User: The target is the 4-fold beta flower protein from Gammaproteobacteria.

Target sequence: MTPIFDKDSLLSGWFDGQNLFDLNMGWSGFITGGNVFEPGAVSWLGQVRGDVFLDRDGKPVAWMNKAKPAGTLKPLRPLKPLKPLRPLRPLRPLKPLKPLKPLVKLAPTGGWSRLSYQDWVSGR

Starting minibinder sequence: SKELFRELADEAGPFMVRLYKRLPPEEIDKDEKLRRFKELFRRLMEAQRENAGKEEYSEEAQEVRRELREVLDELEAEQ

Structure prediction before any mutation:
Amino acid sequence: MTPIFDKDSLLSGWFDGQNLFDLNMGWSGFITGGNVFEPGAVSWLGQVRGDVFLDRDGKPVAWMNKAKPAGTLKPLRPLKPLKPLRPLRPLRPLKPLKPLKPLVKLAPTGGWSRLSYQDWVSGR
Amino acid sequence: SKELFRELADEAGPFMVRLYKRLPPEEIDKDEKLRRFKELFRRLMEAQRENAGKEEYSEEAQEVRRELREVLDELEAEQ
Repeated sequence: MTPIFDKDSLLSGWFDGQNLFDLNMGWSGFITGGNVFEPGAVSWLGQVRGDVFLDRDGKPVAWMNKAKPAGTLKPLRPLKPLKPLRPLRPLRPLKPLKPLKPLVKLAPTGGWSRLSYQDWVSGR
Repeated sequence: SKELFRELADEAGPFMVRLYKRLPPEEIDKDEKLRRFKELFRRLMEAQRENAGKEEYSEEAQEVRRELREVLDELEAEQ
């Protein structure tokens, strides 16, 4: 899984290539056609472009750093979830790599979203 | 196959966004066909997540895919 960071570079969630999970591994979002949706009400949250999540106004609200910093060891991969009788949560990934601070280009002239990450994924 | 689910999801997502750009959420929820589309879309995405890593998706997932395909085709034909 890929860690998701907010505008202050705080770990906020996890991404599995299509789904967003919160810090408790609860399902908090999904992506189709470049669009992000909240799974309860199917509210549209905005778009994803490359490694950046955009709010409904097109302002960056979160980001991922998929590039491994030079000289770091590979993180251990997460354990596979056991086959559940109910909807499962993925196992919490092992300690994520600490990212560099967001680059200035992740905050375009319009600036970062006014939404916190939590407000954004809740559909505010 | 997994590809059919992904292709349908990639069609349904943009359609859902177009609905939100035209209609308030309460108007979507009042329309029986649009509400059914939204629920089937949610169920499709939930089924993809639950069946991740499987070689073939469950028959319940396949039924959701077929139903969503039909509803989406009907909605697109109405536009």

Advisor: All structures and binding effects here are predictions; none are measured.

User: The first trial is A9L in binder helix 1, where A9 rests against target T32. What does it do to predicted affinity?

Advisor: It lowers it sharply, and no reliable bound arrangement emerges. Leucine probably needs more room than T32 leaves. The starting design remains the incumbent, the best so far.

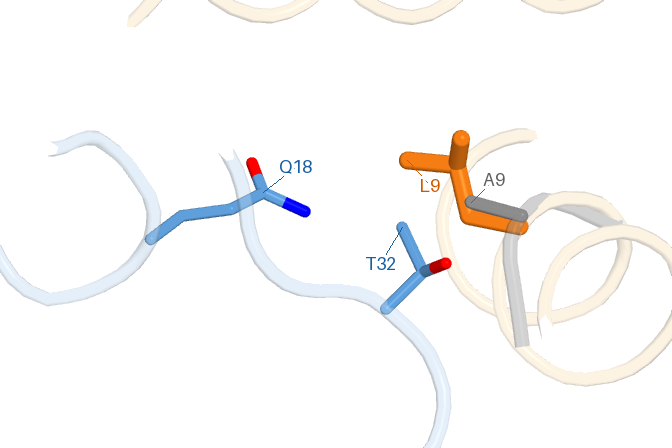
A9L near target Q18 and T32, with the old side chain gray, the new one orange and target residues blue. The close-ups each come from a single predicted structure, whose polar contacts are dashed; the text counts only contacts that most of the models share.

User: Binder A9 touches target T32, and G13 grazes T32 and F37. In helix 3, M45 meets target Q18, W27, F30 and T32, and R49 meets N19, F21 and W27. Does A9P+G13S+M45E+R49T weaken predicted binding?

Advisor: Yes, greatly, and the binder cannot be placed with confidence. Proline may distort the helix, and glutamate puts charge against aromatic rings, but no single mutation can be blamed.

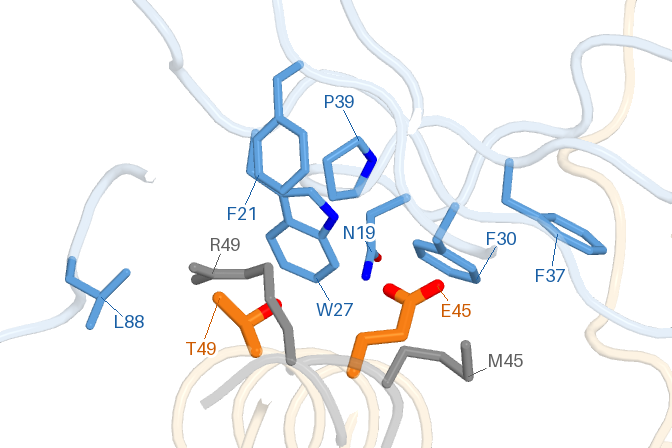
R49T and M45E near target N19, F21, W27 and F30.

User: Binder K38, in helix 3, lies against target V42. Is K38Y likely to gain or lose affinity?

Advisor: Likely to lose a great deal. Its placement is uncertain, so contacts offer no explanation. A rigid ring may fit poorly where flexible lysine lies.

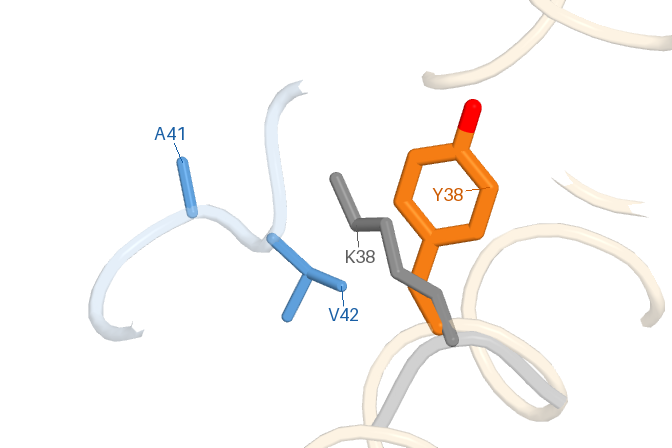
K38Y beside target A41 and V42.

User: Binder R42, a turn further on, touches target V42 and hydrogen-bonds to the P39 backbone. What does R42Q do to affinity?

Advisor: Predicted affinity falls steeply, with no dependable pose. Glutamine is shorter and uncharged, and may fail to reach that backbone.

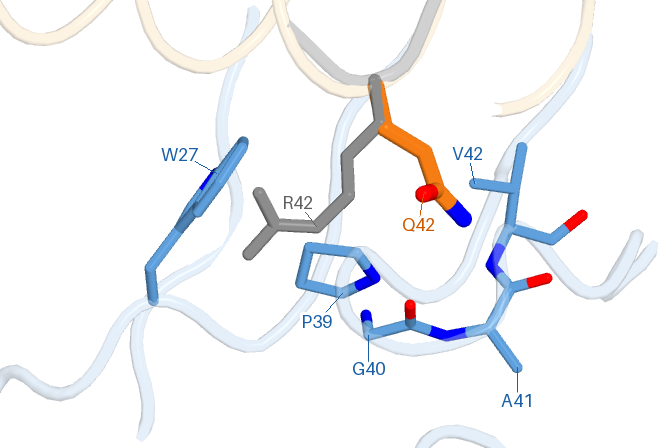
R42Q near target W27, P39 and V42.

User: Binder Q48, in helix 3, hydrogen-bonds to target Q18. Does Q48S weaken binding?

Advisor: No, it is predicted to strengthen it, and this variant becomes the incumbent. Serine makes no lasting target contact, so contacts don't explain the gain. The lost bond may be worth little, since water competes for such partners.

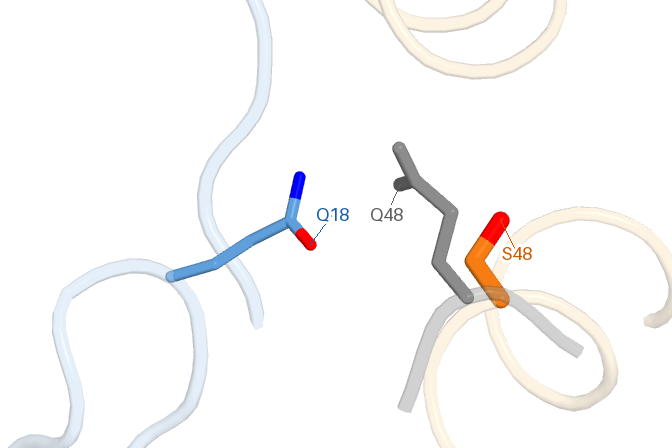
Q48S beside target Q18.

User: Binder P14, in helix 1, sits against target G33. Is P14D likely to gain or lose affinity?

Advisor: Likely to gain, and it is carried forward. D14 only brushes target N35, but the binder's A9 backbone and D10 backbone and side chain gain hydrogen bonds to target T32, which binder M45 stops touching. Removing proline plausibly lets the helix settle more favorably.

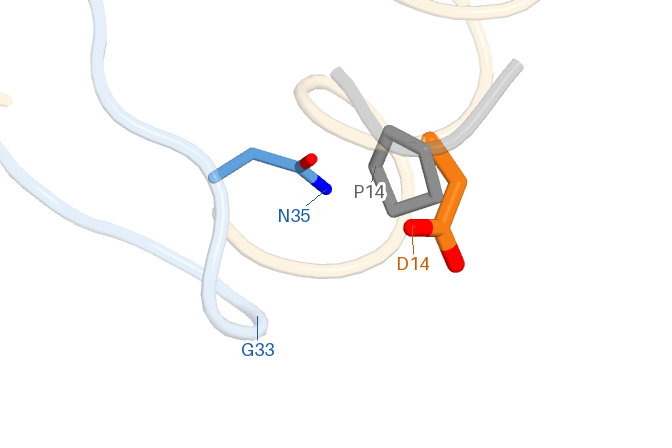
P14D near target G33 and N35.

User: Binder V17, in helix 1, nestles against target N35, F37 and W44. What does V17A do to affinity?

Advisor: It lowers modelled affinity substantially. Alanine retains only W44, and binder D10 loses its bonds to target T32, although M45 regains contact there. In this design, valine's branches seem to help seat the helix.

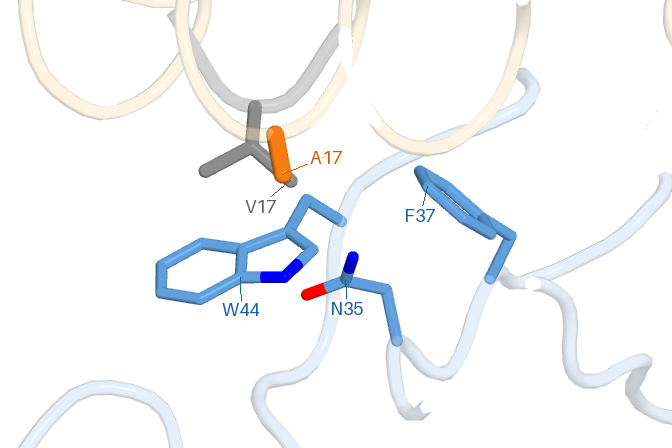
V17A near target N35, F37 and W44.

User: The neighboring binder residue, M16, leans on target F37. Does M16L weaken binding?

Advisor: No, computed binding strengthens, and M16L joins Q48S+P14D in the incumbent. Leucine still meets F37. Binder A9 trades its hydrogen bond to target T32 for packing, and M45 leaves target W27. Less flexible than methionine, leucine may cover the ring at a smaller entropic cost.

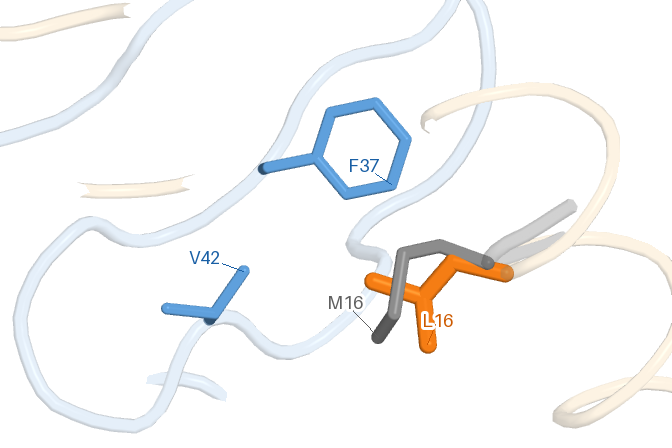
M16L near target F37 and V42.

User: With L16 present, binder V17 still touches target N35, F37 and W44. Is V17A likely to gain or lose affinity here?

Advisor: Likely neither; affinity probably holds, and the incumbent stays. A17 keeps N35 and W44. Binder D10 again loses its bonds to target T32, while R42 and M45 add contacts. The two V17A trials differ only at position 16, suggesting that leucine makes valine's bulk dispensable.

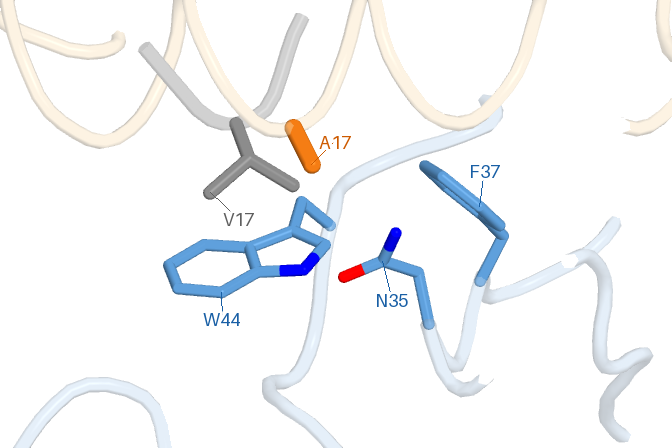
V17A beside target N35, F37 and W44.

User: Binder G13, in helix 1, lightly touches target T32 and F37. What does G13Q do to affinity?

Advisor: It is predicted to lower it severely, leaving no convincing pose. Glycine probably allows a close approach that glutamine obstructs. A residue with little contact can still matter by leaving space.

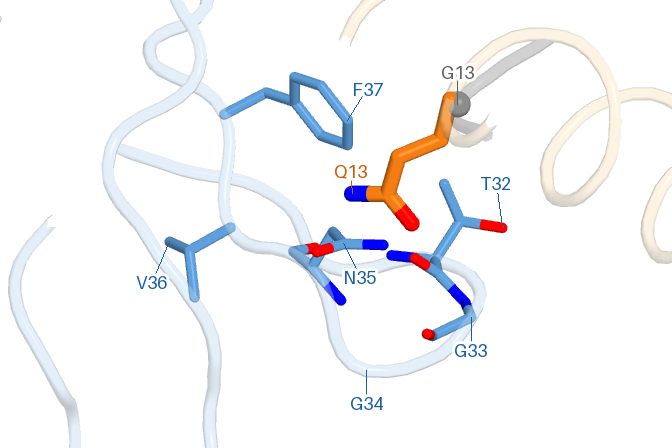
G13Q near target T32, G33, N35 and F37.

User: In the incumbent, binder M45 rests on target F30. Does M45R weaken binding?

Advisor: Yes, in the prediction it does. Arginine keeps F30 and adds hydrogen bonds to target T32 and the I31 backbone, while binder Y20 bonds to the target V42 backbone. However, binder A9 and D10 lose their hold on T32. Arginine may compete with them, and partly burying its charge could be costly.

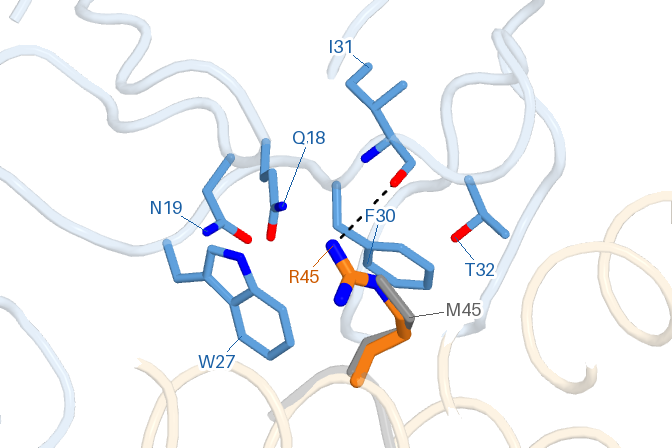
M45R near target F30, I31 and T32.

User: Binder F41, in helix 3, contacts target F30, T32, F37 and V42. Is F41L likely to gain or lose affinity?

Advisor: Likely to lose it. Leucine reaches only F30, and among other shifts, binder R42 exchanges its hydrogen bond to target P39 for packing. This largely hydrophobic patch appears to need the breadth of the ring.

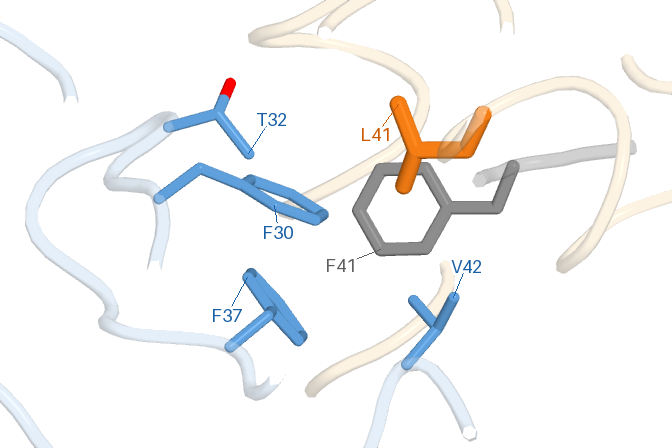
F41L among target F30, T32, F37 and V42.

User: Binder S48 has no persistent target contact. What does S48M do to affinity?

Advisor: Nothing meaningful; predicted affinity holds steady, and the incumbent keeps serine. Methionine just skims target Q18, while hydrogen bonds elsewhere are both gained and lost. Its tolerance suggests that small size alone does not explain serine's advantage over glutamine.

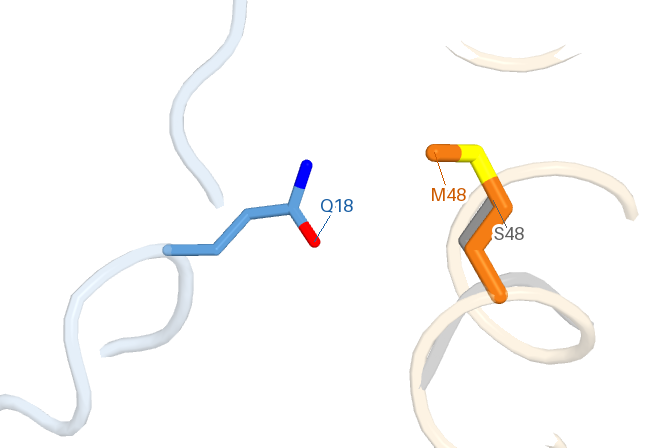
S48M beside target Q18.

User: Binder R6 and G13 graze target T32, and G13 also grazes F37. Binder K38 touches target V42 and hydrogen-bonds to the A41 backbone, while M45 meets target F30. Does R6N+G13D+K38D+M45L weaken binding?

Advisor: Yes, a large loss is predicted, with no trustworthy pose. Crowding at 13 and losing lysine at 38 would both fit earlier trials, but their effects cannot be separated here.

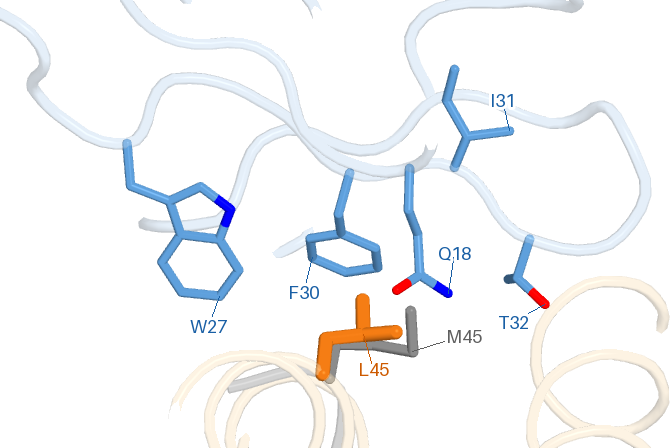
M45L near target Q18, W27, F30 and T32.

User: Binder V17 touches target N35, F37 and W44, and K21 also meets W44. Binder R42 engages target P39 and V42, and R49 lies on target N19 and W27. Is V17I+K21F+R42E+R49F likely to gain or lose affinity?

Advisor: Likely to lose heavily, and no clear binding mode appears. Glutamate cannot donate arginine's hydrogen bond to the P39 backbone, which echoes R42Q, though the other mutations may contribute.

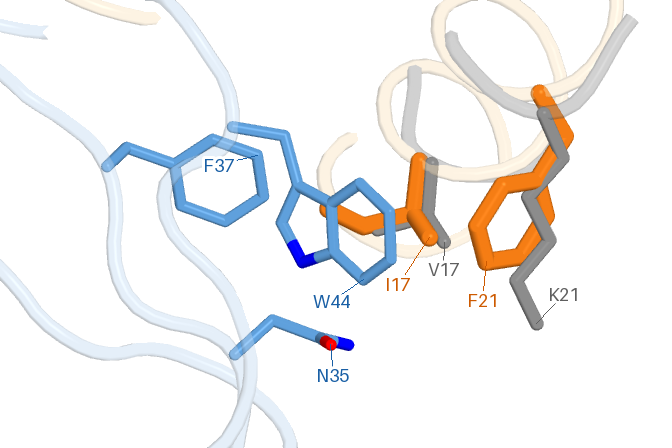
K21F and V17I near target N35, F37 and W44.

User: Binder V17 contacts target N35, F37 and W44, whereas the binder's loop residue L23 and helix 3 residues S48 and E50 have no stable target partners. What does V17A+L23G+S48M+E50D do to affinity?

Advisor: It raises predicted affinity, and all four enter the incumbent. A17 touches target W44, M48 skims Q18, and G23 and D50 make no steady contact. Binder D14 now hydrogen-bonds to target N35, P25 meets target R56, and A9 regains its backbone bond to T32, while K38 loses its bond to A41.

V17A and S48M are each neutral on the same background, so the gain presumably involves L23G, E50D or the combination. Glycine might let the loop bring helix 2 closer, but no trial isolates that.

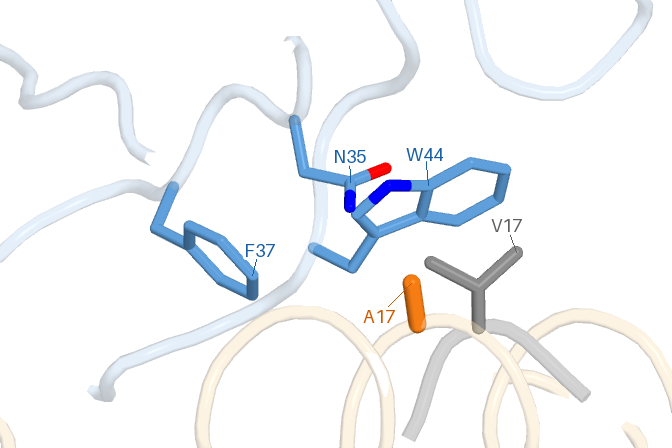
V17A with target N35, F37 and W44.

User: Binder K54 sits in a loop without a regular target contact. Does K54M weaken binding?

Advisor: No, modelled binding looks unaffected, and the incumbent stands. Methionine brushes target L85 and P87, probably too lightly to bury useful surface.

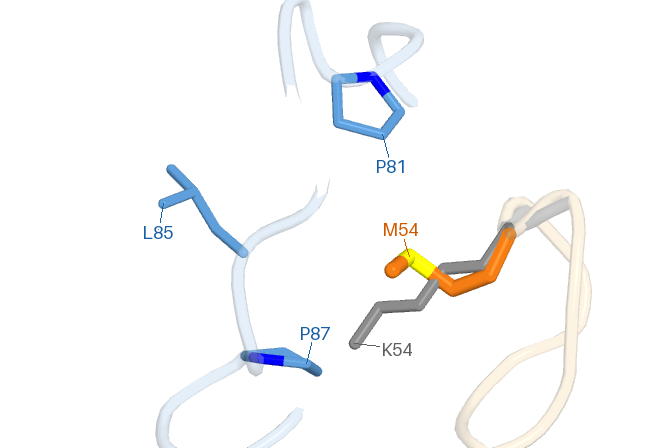
K54M near target P81, L85 and P87.

User: The binder's A9 backbone hydrogen-bonds to target T32. Binder L16 covers target F37 and V42, Y20 covers S43 and W44, and R49 covers N19, F21 and W27. Is A9S+L16V+Y20K+R49D likely to gain or lose affinity?

Advisor: Likely to lose much of it, with the bound position unresolved. Three side chains that lie against target aromatics change together, so lost packing is plausible, though each mutation's share is unknown.

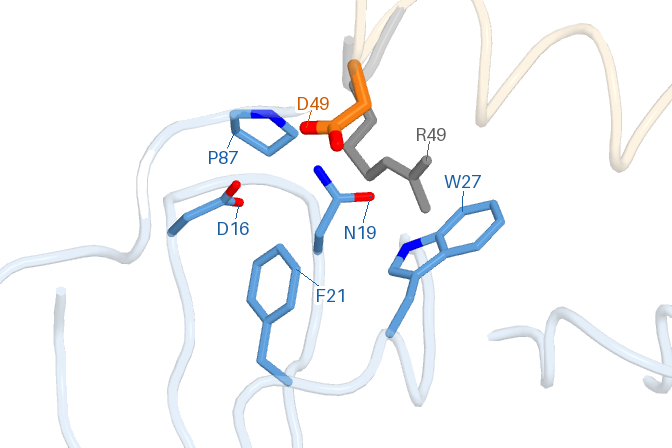
R49D near target D16, N19, F21 and W27.

User: Binder D10, in helix 1, hydrogen-bonds to target T32 and the G33 backbone. What does D10N do to affinity?

Advisor: Expected affinity stays about level, and D10 remains. Asparagine keeps the same hydrogen-bond partners, suggesting that shape and polarity matter more here than charge.

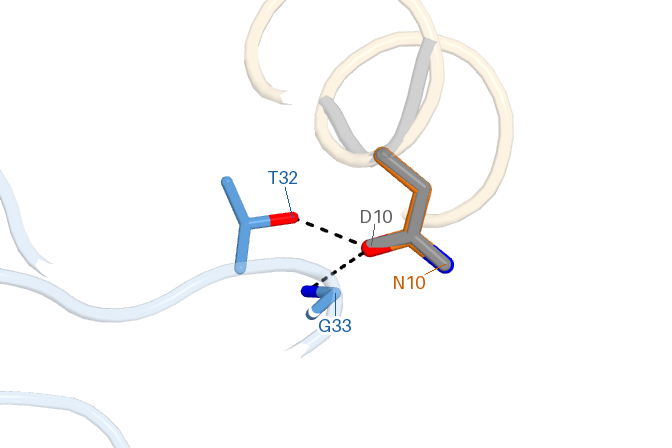
D10N beside target T32 and G33.

User: Which design is best overall, and what does this target want from a binder?

Advisor: The best carries P14D+M16L+V17A+L23G+Q48M+E50D relative to the start. It is predicted to bind far better, with a confidently modelled interface.

Its sequence is: SKELFRELADEAGDFLARLYKRGPPEEIDKDEKLRRFKELFRRLMEAMRDNAGKEEYSEEAQEVRRELREVLDELEAEQ

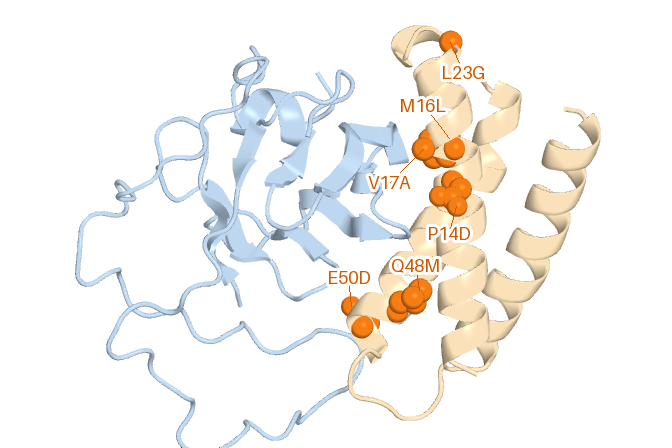
The final complex, with the target pale blue, the binder pale orange and side chains that differ from the start as orange spheres.

The predictions favor two helices lying over the target's aromatic strands. At the center, binder position 41 does better with phenylalanine than leucine, spanning target F30, T32, F37 and V42. Binder 16 prefers leucine to methionine against target F37, and 45 prefers methionine to arginine against target F30. Binder Y20 on target W44 and R49 on target F21 and W27 extend this cover, although neither is tested alone.

Near target T32 and G33, they favor small binder residues at 9 and 13, aspartate or asparagine at 10 for hydrogen bonding, and aspartate over proline at 14. Beside target V42, they favor the binder's long, positively charged K38 and R42. Binder 48 accepts serine or methionine, and 17 tolerates alanine once L16 is present.

The changes they disfavor are bulk at 9 or 13, tyrosine at 38, a smaller side chain at 41, loss of arginine at 42 and charge at 45, even when that charge brings new hydrogen bonds.